Student: How does a nanobody grip a site that mixes hydrophobic side chains, exposed loop backbone and scattered charges? The target is the urease accessory protein UreD from Nocardioides, possibly just one domain.

Target: MRTRTRTEVRSSHLRAFRLDDERVALVPEQAVLLAGDHVTVRVRVDAGERLRLVEPGGTVAYAMRGLDARWDVEIEVEPGGALAWDAEPFVVADGADVHRGLRVEAGGAVSLRETLVLGRSGEGPGRLRTRTDVTRAGVPLLVEELDSGVGLGGHRVLDQVLHLGTDCARDGMRLESGDCLHRWLGGAVHESRLYSSSPSPE

Starting nanobody: QVQLQESGGGLVQPGGSLRLSCAASGSISSMDVAGWYRQAPGKQREPVAISGNGGRTYYAEPVKGRFTISRDNAQNKVYLQMNSLKPEDTAVYYCWLLSYDTKSFSWGQGTQVTVSS

In silico complex, binder last:
Amino acid sequence: MRTRTRTEVRSSHLRAFRLDDERVALVPEQAVLLAGDHVTVRVRVDAGERLRLVEPGGTVAYAMRGLDARWDVEIEVEPGGALAWDAEPFVVADGADVHRGLRVEAGGAVSLRETLVLGRSGEGPGRLRTRTDVTRAGVPLLVEELDSGVGLGGHRVLDQVLHLGTDCARDGMRLESGDCLHRWLGGAVHESRLYSSSPSPE
Amino acid sequence: QVQLQESGGGLVQPGGSLRLSCAASGSISSMDVAGWYRQAPGKQREPVAISGNGGRTYYAEPVKGRFTISRDNAQNKVYLQMNSLKPEDTAVYYCWLLSYDTKSFSWGQGTQVTVSS
Repeated sequence: MRTRTRTEVRSSHLRAFRLDDERVALVPEQAVLLAGDHVTVRVRVDAGERLRLVEPGGTVAYAMRGLDARWDVEIEVEPGGALAWDAEPFVVADGADVHRGLRVEAGGAVSLRETLVLGRSGEGPGRLRTRTDVTRAGVPLLVEELDSGVGLGGHRVLDQVLHLGTDCARDGMRLESGDCLHRWLGGAVHESRLYSSSPSPE
Repeated sequence: QVQLQESGGGLVQPGGSLRLSCAASGSISSMDVAGWYRQAPGKQREPVAISGNGGRTYYAEPVKGRFTISRDNAQNKVYLQMNSLKPEDTAVYYCWLLSYDTKSFSWGQGTQVTVSS
């Protein structure tokens, strides 16, 4: 007897909430991100299916008094499937220490926006370390680590869009695979050249 | 601590309307994300409506076009206008609130809505 492959969204701390045939909201059921939290989000998109993830609000990681927390996302999109995730800003407040992992198996199309913000308005930056692993059929497309302590040049905002297996804007950075990454560094989210006033479909 | 108190539930006939209200009190500087869940007997709690960042609203498919979430940030209140009620809407309705500044996620105690002839 075979286990059937299904489109699904699972999380340790968030609730998947279907809005319509294509959209699922990630809805909080408890406070996150606090010291010692390990939040996981796992997304699988089956062949021939389209999924749009939405977030009603972003995430703030709070001061952790010397402890840390993890936020890990795993995405698997089967050939012929498609995922779009325009994530809300993820804020790492002063005194927070966060490890973010992103792993993507891009058999189908993936469009993923991440906006990472160091510190809330009027405070110092938190500490953020990221690791991104993107593969297609076992072949690495992107492997990147960033550490806010050494790698962001004093900027408070990293805003980026990753397009895998889909059309790219002309001005993006092309990966060897032909996929693209658009990246902006700066001081405030509203100043991002990647910001769009139409992330909400009409 | 933030405390939430729902009101406005009750018994109503199919096709009727109710307006739920949720008042937030305590140490709160803003309502960043707010919403309503419901739990029918023998079922898991499910989201109903969400008022998110930028004034965006989100609705579960079964309630679209019938329910409207709104809020009054000045009075720290969240509302759910429920029109064209059906027996399937019978549940305990829970308000919830996320406030980034106070690092809090709060649930209300729930208010019963019963739709029956």

Tutor: It has to cover the hydrophobic groups while giving buried polar atoms a partner. All structures and binding outcomes here are computed, not measured. Numbering runs sequentially along each chain, with no antibody scheme. Each trial is compared with the reference, the best design so far.

Student: How do Ser99Gly and Tyr100Phe in CDR3 affect the favourability of binding?

Tutor: It is predicted to drop sharply, with no reliable pose. Binder Ser99 only grazes target Tyr62, but binder Tyr100 lies against target Gly58 and Val60, hydrogen-bonding to the Gly58 backbone and, through its own backbone, to Tyr62. Phenylalanine lacks the hydroxyl and glycine may loosen the loop, so either could be responsible.

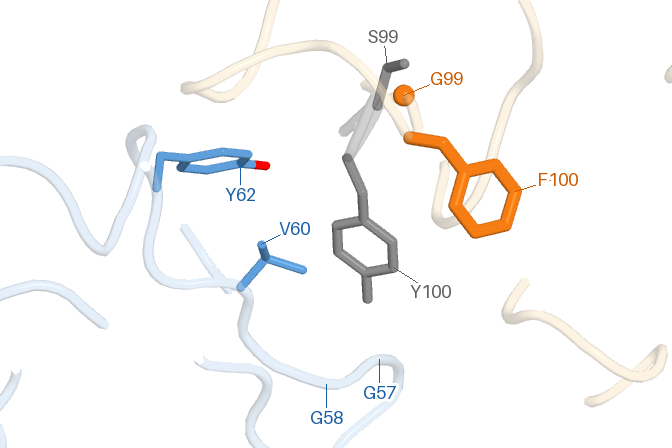
Tyr100Phe and Ser99Gly overlaid on the reference pose near target Gly58, Val60 and Tyr62, with old side chains gray, new ones orange and target residues blue. Here and below, any dashes link polar atoms that lie close in one sampled model; only those that persist from model to model count as bonds in the text.

Student: Do Arg56His and Tyr58Met in CDR2 improve, impair or maintain binding?

Tutor: They likely maintain it, so the reference stays. Histidine gives up the arginine's salt bridge to target Glu88, while methionine covers target Leu19, Val54 and Pro56 as tyrosine does. The bridge may be dispensable, or methionine may offset its loss.

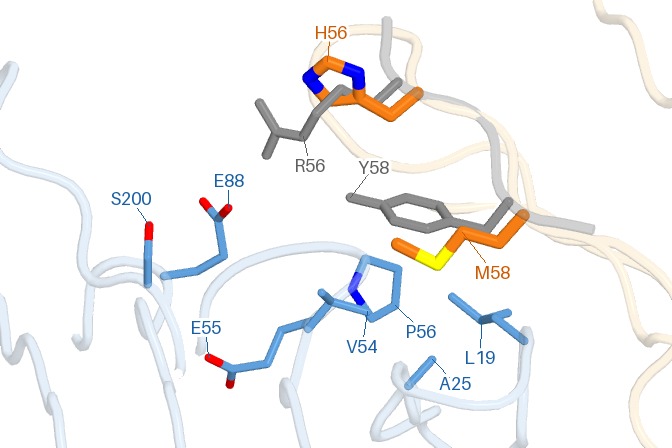
Tyr58Met and Arg56His near target Leu19, Val54, Pro56 and Glu88.

Student: Is the CDR2 variant Asn53Ser better, worse or the same?

Tutor: Worse, by prediction. Both residues make the same backbone-to-backbone hydrogen bond with target Pro56, so the contacts don't explain the drop.

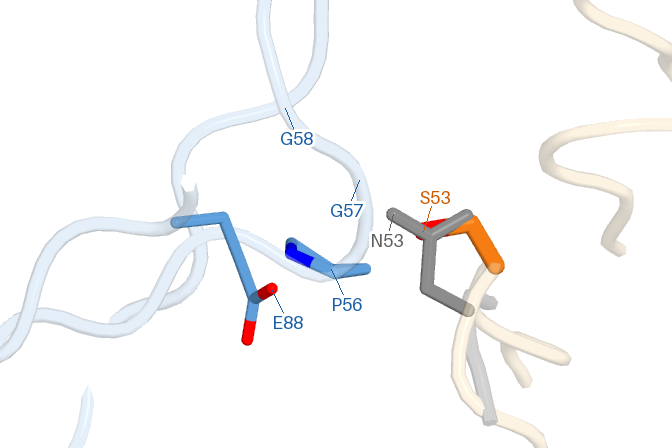
Asn53Ser beside target Pro56, Gly57 and Glu88.

Student: What do Ile50Leu in CDR2 and Tyr100Asp do to binding?

Tutor: They weaken predicted binding greatly, and no dependable pose emerges. Binder Ile50 nestles against target Phe17, Val27 and Pro56, where leucine's different branching might fit poorly. Aspartate replaces a ring that covers target Val60 with a charge that is costly to bury. The effects can't be separated.

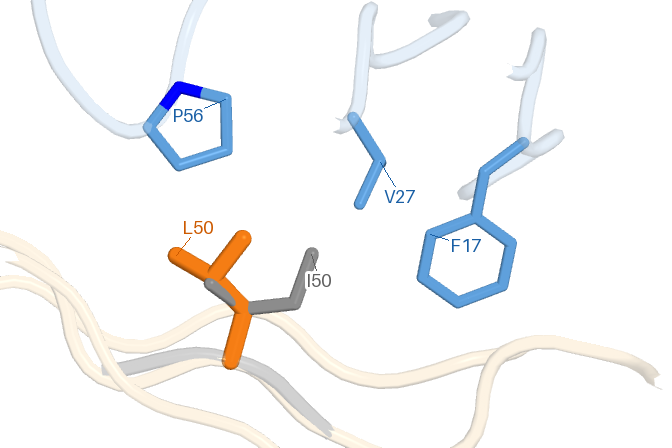
Ile50Leu overlaid on the reference pose, with target Phe17, Val27 and Pro56.

Student: Is the Arg56Glu, Ser99Tyr variant a stronger or weaker binder?

Tutor: Much weaker in the model, which cannot place it with confidence. Glutamate would face target Glu88 with a like charge, a harsher change than histidine. Tyrosine also adds bulk where serine hardly meets the target. Repulsion and crowding are both plausible.

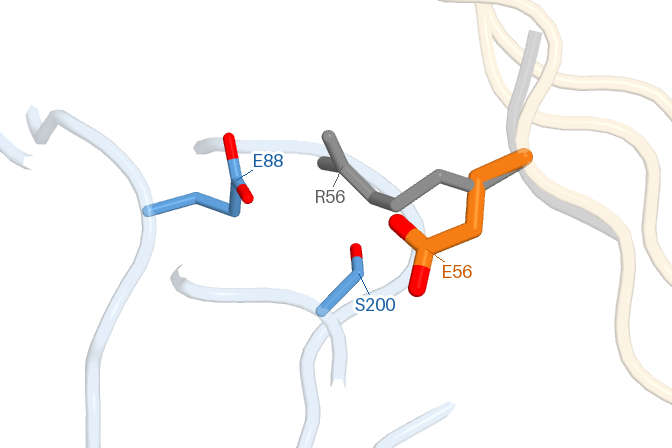
Arg56Glu overlaid on the reference pose, with target Glu88 and Ser200.

Student: How is binding affected by Tyr58Asp with Tyr100His?

Tutor: Its predicted favourability falls steeply, and the pose is uncertain. Aspartate would bring charge to the hydrophobic patch of target Leu19, Val54 and Pro56. Histidine is shorter and more polar than tyrosine, and may not both cover target Val60 and reach the Gly58 backbone.

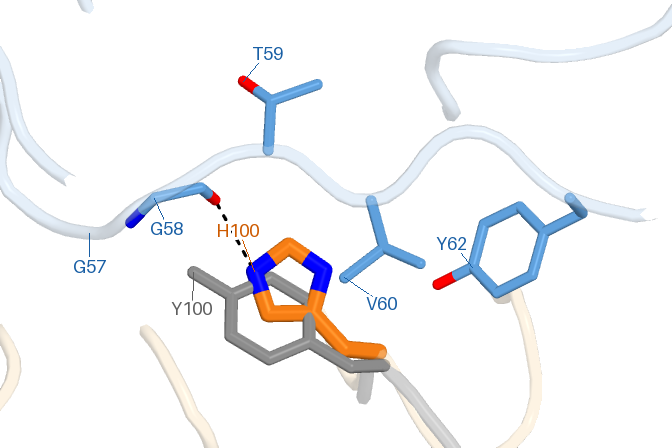
Tyr100His among target Gly57, Gly58, Val60 and Tyr62.

Student: Would Tyr59Gly in CDR2 improve, impair or maintain binding?

Tutor: It likely improves it, and this becomes the reference. The tyrosine only brushes target Phe17 and Leu19, so little contact is lost. With glycine, the binder's framework Glu61 gains a backbone-to-backbone hydrogen bond with target Arg18 and rests against Asp20. Removing the ring may let this stretch settle closer.

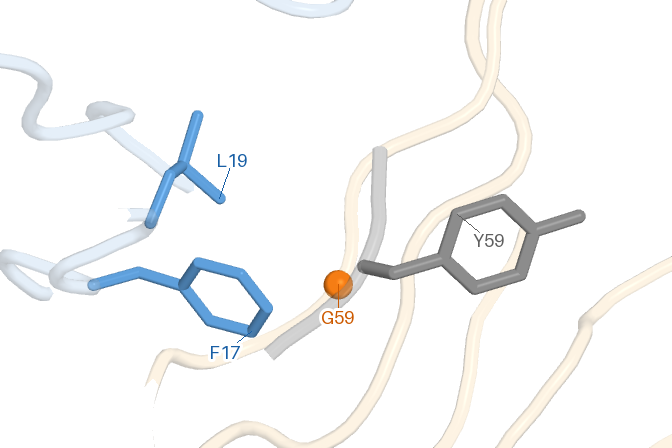
Tyr59Gly beside target Phe17 and Leu19.

Student: Are Tyr58Ile and Gly59Tyr together better, worse or the same?

Tutor: Far worse, as computed. Isoleucine still touches target Leu19, Val54 and Pro56, and backbone-mediated hydrogen bonds appear from binder Tyr59 to target Arg23 and from binder Arg56 to target Glu55. But binder Glu61 loses its bond to target Arg18, and binder Lys64 its salt bridge to target Asp20. That fits tyrosine undoing the earlier gain, though isoleucine's shape may also matter.

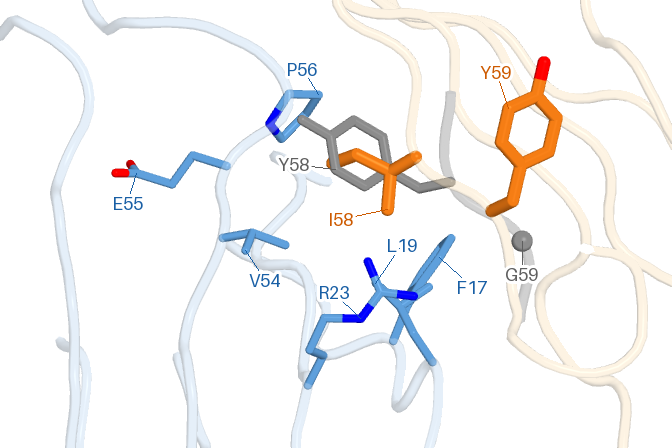
Tyr58Ile and Gly59Tyr near target Leu19, Arg23, Val54 and Pro56.

Student: What do Tyr100Leu and Lys103Arg in CDR3 do?

Tutor: They are expected to weaken binding greatly. Leucine only skims target Val60 and Tyr62, without tyrosine's hydrogen bonds. Arginine keeps lysine's contact with target Tyr62 and adds Leu34, while binder Glu61 loses its bond to target Arg18. Hydrophobicity alone seems insufficient at binder position 100.

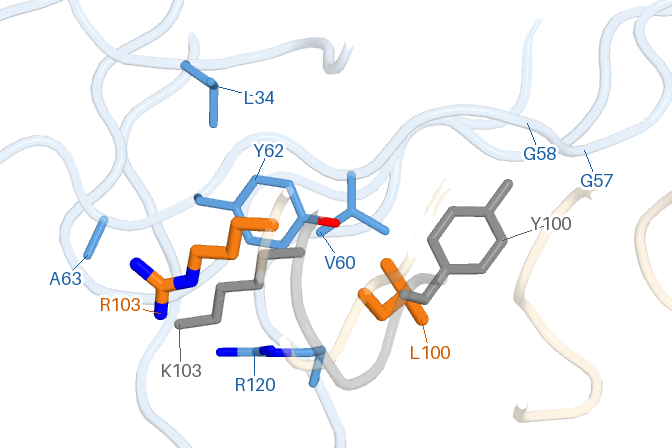
Tyr100Leu and Lys103Arg near target Leu34, Gly58, Val60 and Tyr62.

Student: Is Gly59Pro with Phe105Leu stronger or weaker?

Tutor: Weaker, the prediction says. In CDR3, phenylalanine spans target Pro28, Glu29 and Gln30, whereas leucine reaches only Glu29, suggesting that a broad ring suits this loop. Proline grazes target Leu19 as glycine does, but its rigidity could contribute.

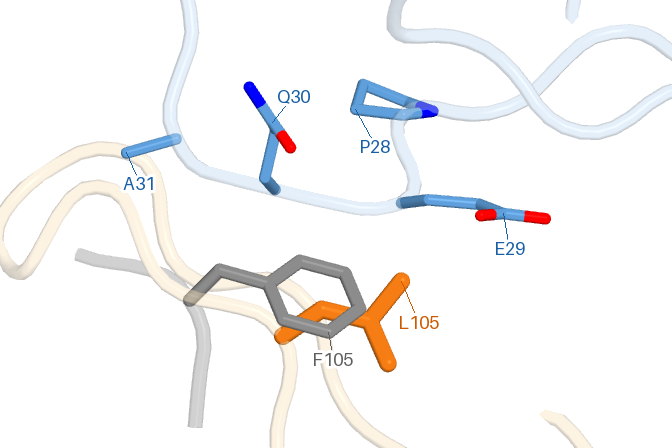
Phe105Leu beside target Pro28, Glu29, Gln30 and Ala31.

Student: How does favourability respond to Tyr58Asn and Phe105Gln?

Tutor: It goes far down in the model, leaving no trustworthy pose. Amides replace two rings, one over target Leu19, Val54 and Pro56, the other along target Pro28 to Gln30. They probably cover these surfaces less well and cost more to strip of water.

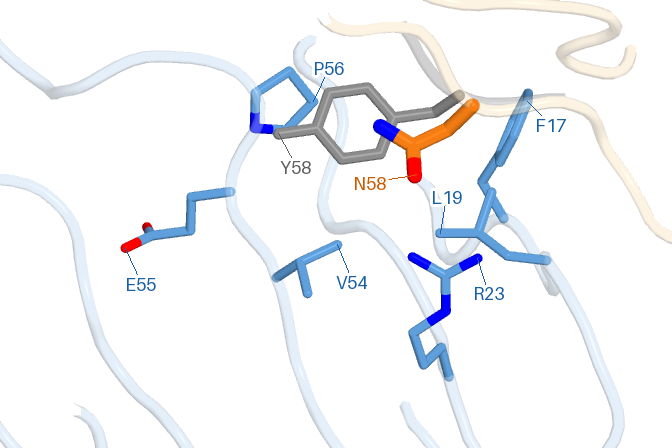
Tyr58Asn overlaid on the reference pose, near target Leu19, Val54 and Pro56.

Student: Do Tyr100Asn and Ser104Asn in CDR3 improve, impair or maintain binding?

Tutor: They likely impair it severely. Binder Asn100 holds no lasting contact, while Asn104 just skims target Ala31, like serine. The binder shifts, gaining contacts at target Leu19 and Arg23 but losing others, including binder Ile50 on target Val27 and binder Glu61 with target Arg18. Tyr100 looks like an anchor, although it is never edited alone.

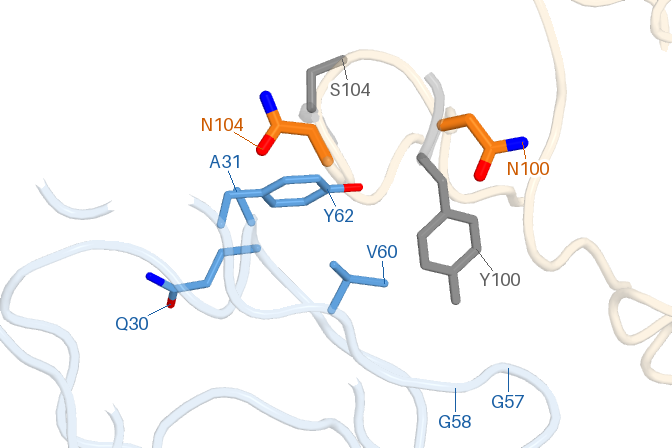
Tyr100Asn and Ser104Asn near target Ala31, Gly58, Val60 and Tyr62.

Student: Is Val33Ile in CDR1 with Tyr58Phe better, worse or the same?

Tutor: Better by prediction, so both carry forward. The larger isoleucine keeps valine's contact with target Pro56 and reaches Gly57. Phenylalanine still covers target Leu19, Val54 and Pro56, so the hydroxyl seems unnecessary here. Binder Arg56 also gains hydrogen bonds to the backbone of target Glu55 and Pro56. Neither edit can take sole credit.

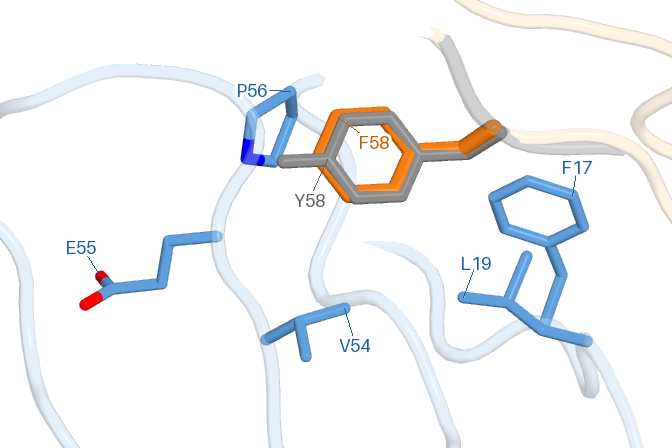
Tyr58Phe near target Leu19, Val54 and Pro56.

Student: What does Asn53Ser do on this reference?

Tutor: Nothing notable; predicted binding holds steady, and asparagine stays. Serine keeps the backbone bond to target Pro56 but loses the hydrogen bond that asparagine now makes to target Glu88. The same edit is unfavourable earlier, so its effect seems to depend on context in a way the contacts don't explain.

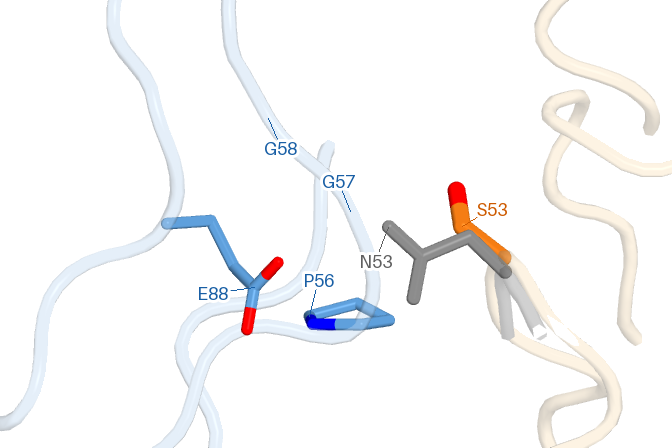
Asn53Ser near target Pro56, Gly58 and Glu88.

Student: Is Ser99Asp with Lys103Gly stronger or weaker?

Tutor: Stronger, as modelled, making it the new reference. Glycine trades lysine's packing on target Tyr62 for a backbone hydrogen bond to it, while aspartate, like serine, scarcely touches that residue. Binder Asp101 gains a backbone hydrogen bond to target Arg120, and binder Glu61 meets target Leu19. A more flexible, more negative loop may sit better near Arg120, but neither edit is isolated.

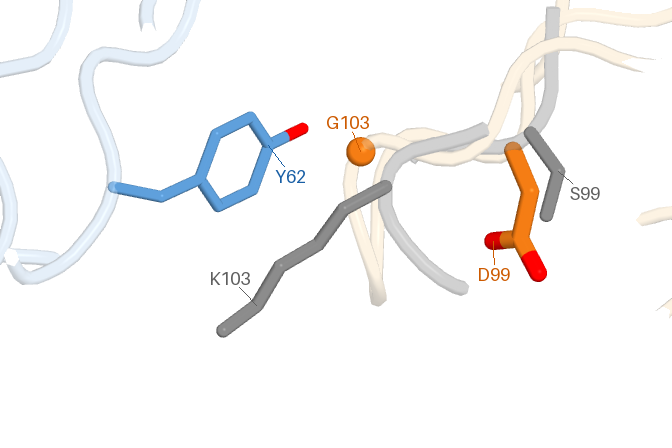
Lys103Gly and Ser99Asp beside target Tyr62.

Student: Which design is best overall?

Tutor: This one, carrying Val33Ile, Tyr58Phe, Tyr59Gly, Ser99Asp and Lys103Gly. It is predicted to bind far better than the start, with a confidently modelled interface.

Final nanobody: QVQLQESGGGLVQPGGSLRLSCAASGSISSMDIAGWYRQAPGKQREPVAISGNGGRTFGAEPVKGRFTISRDNAQNKVYLQMNSLKPEDTAVYYCWLLDYDTGSFSWGQGTQVTVSS

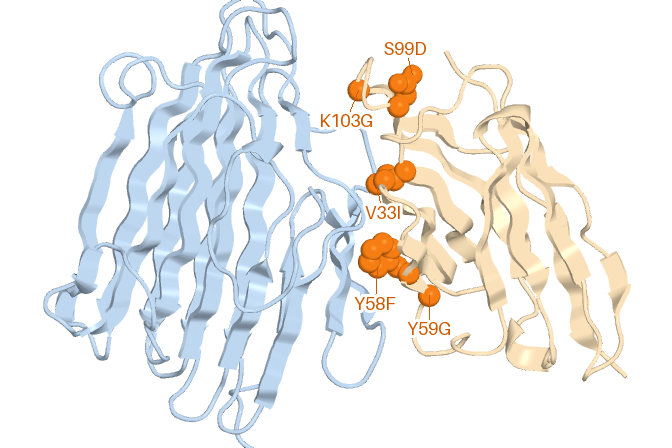
The final complex, with the target pale blue, the binder pale orange and side chains that differ from the start as orange spheres.

Student: So what does this target want from a binder?

Tutor: The predictions favor hydrophobic cover around target Pro56, supplied by binder Ile33, Ile50 and Phe58. Position 58 also accommodates tyrosine or methionine. They favor tyrosine at binder position 100, packing and hydrogen-bonding along target Gly58 to Tyr62, and a broad ring at 105 over the target's Pro28 loop.

Around that core, they favor backbone hydrogen bonds: glycine at binder position 59 with Glu61 meeting target Arg18, and glycine at 103, alongside Asp99, meeting target Tyr62. Binder Arg56 and Lys64 complement target Glu88 and Asp20.

They argue against replacing binder Tyr100, putting small polar or acidic residues at 58, shrinking the ring at 105, restoring tyrosine at 59, or facing target Glu88 with another acid. Most of that evidence comes from paired edits, so each single preference remains an inference.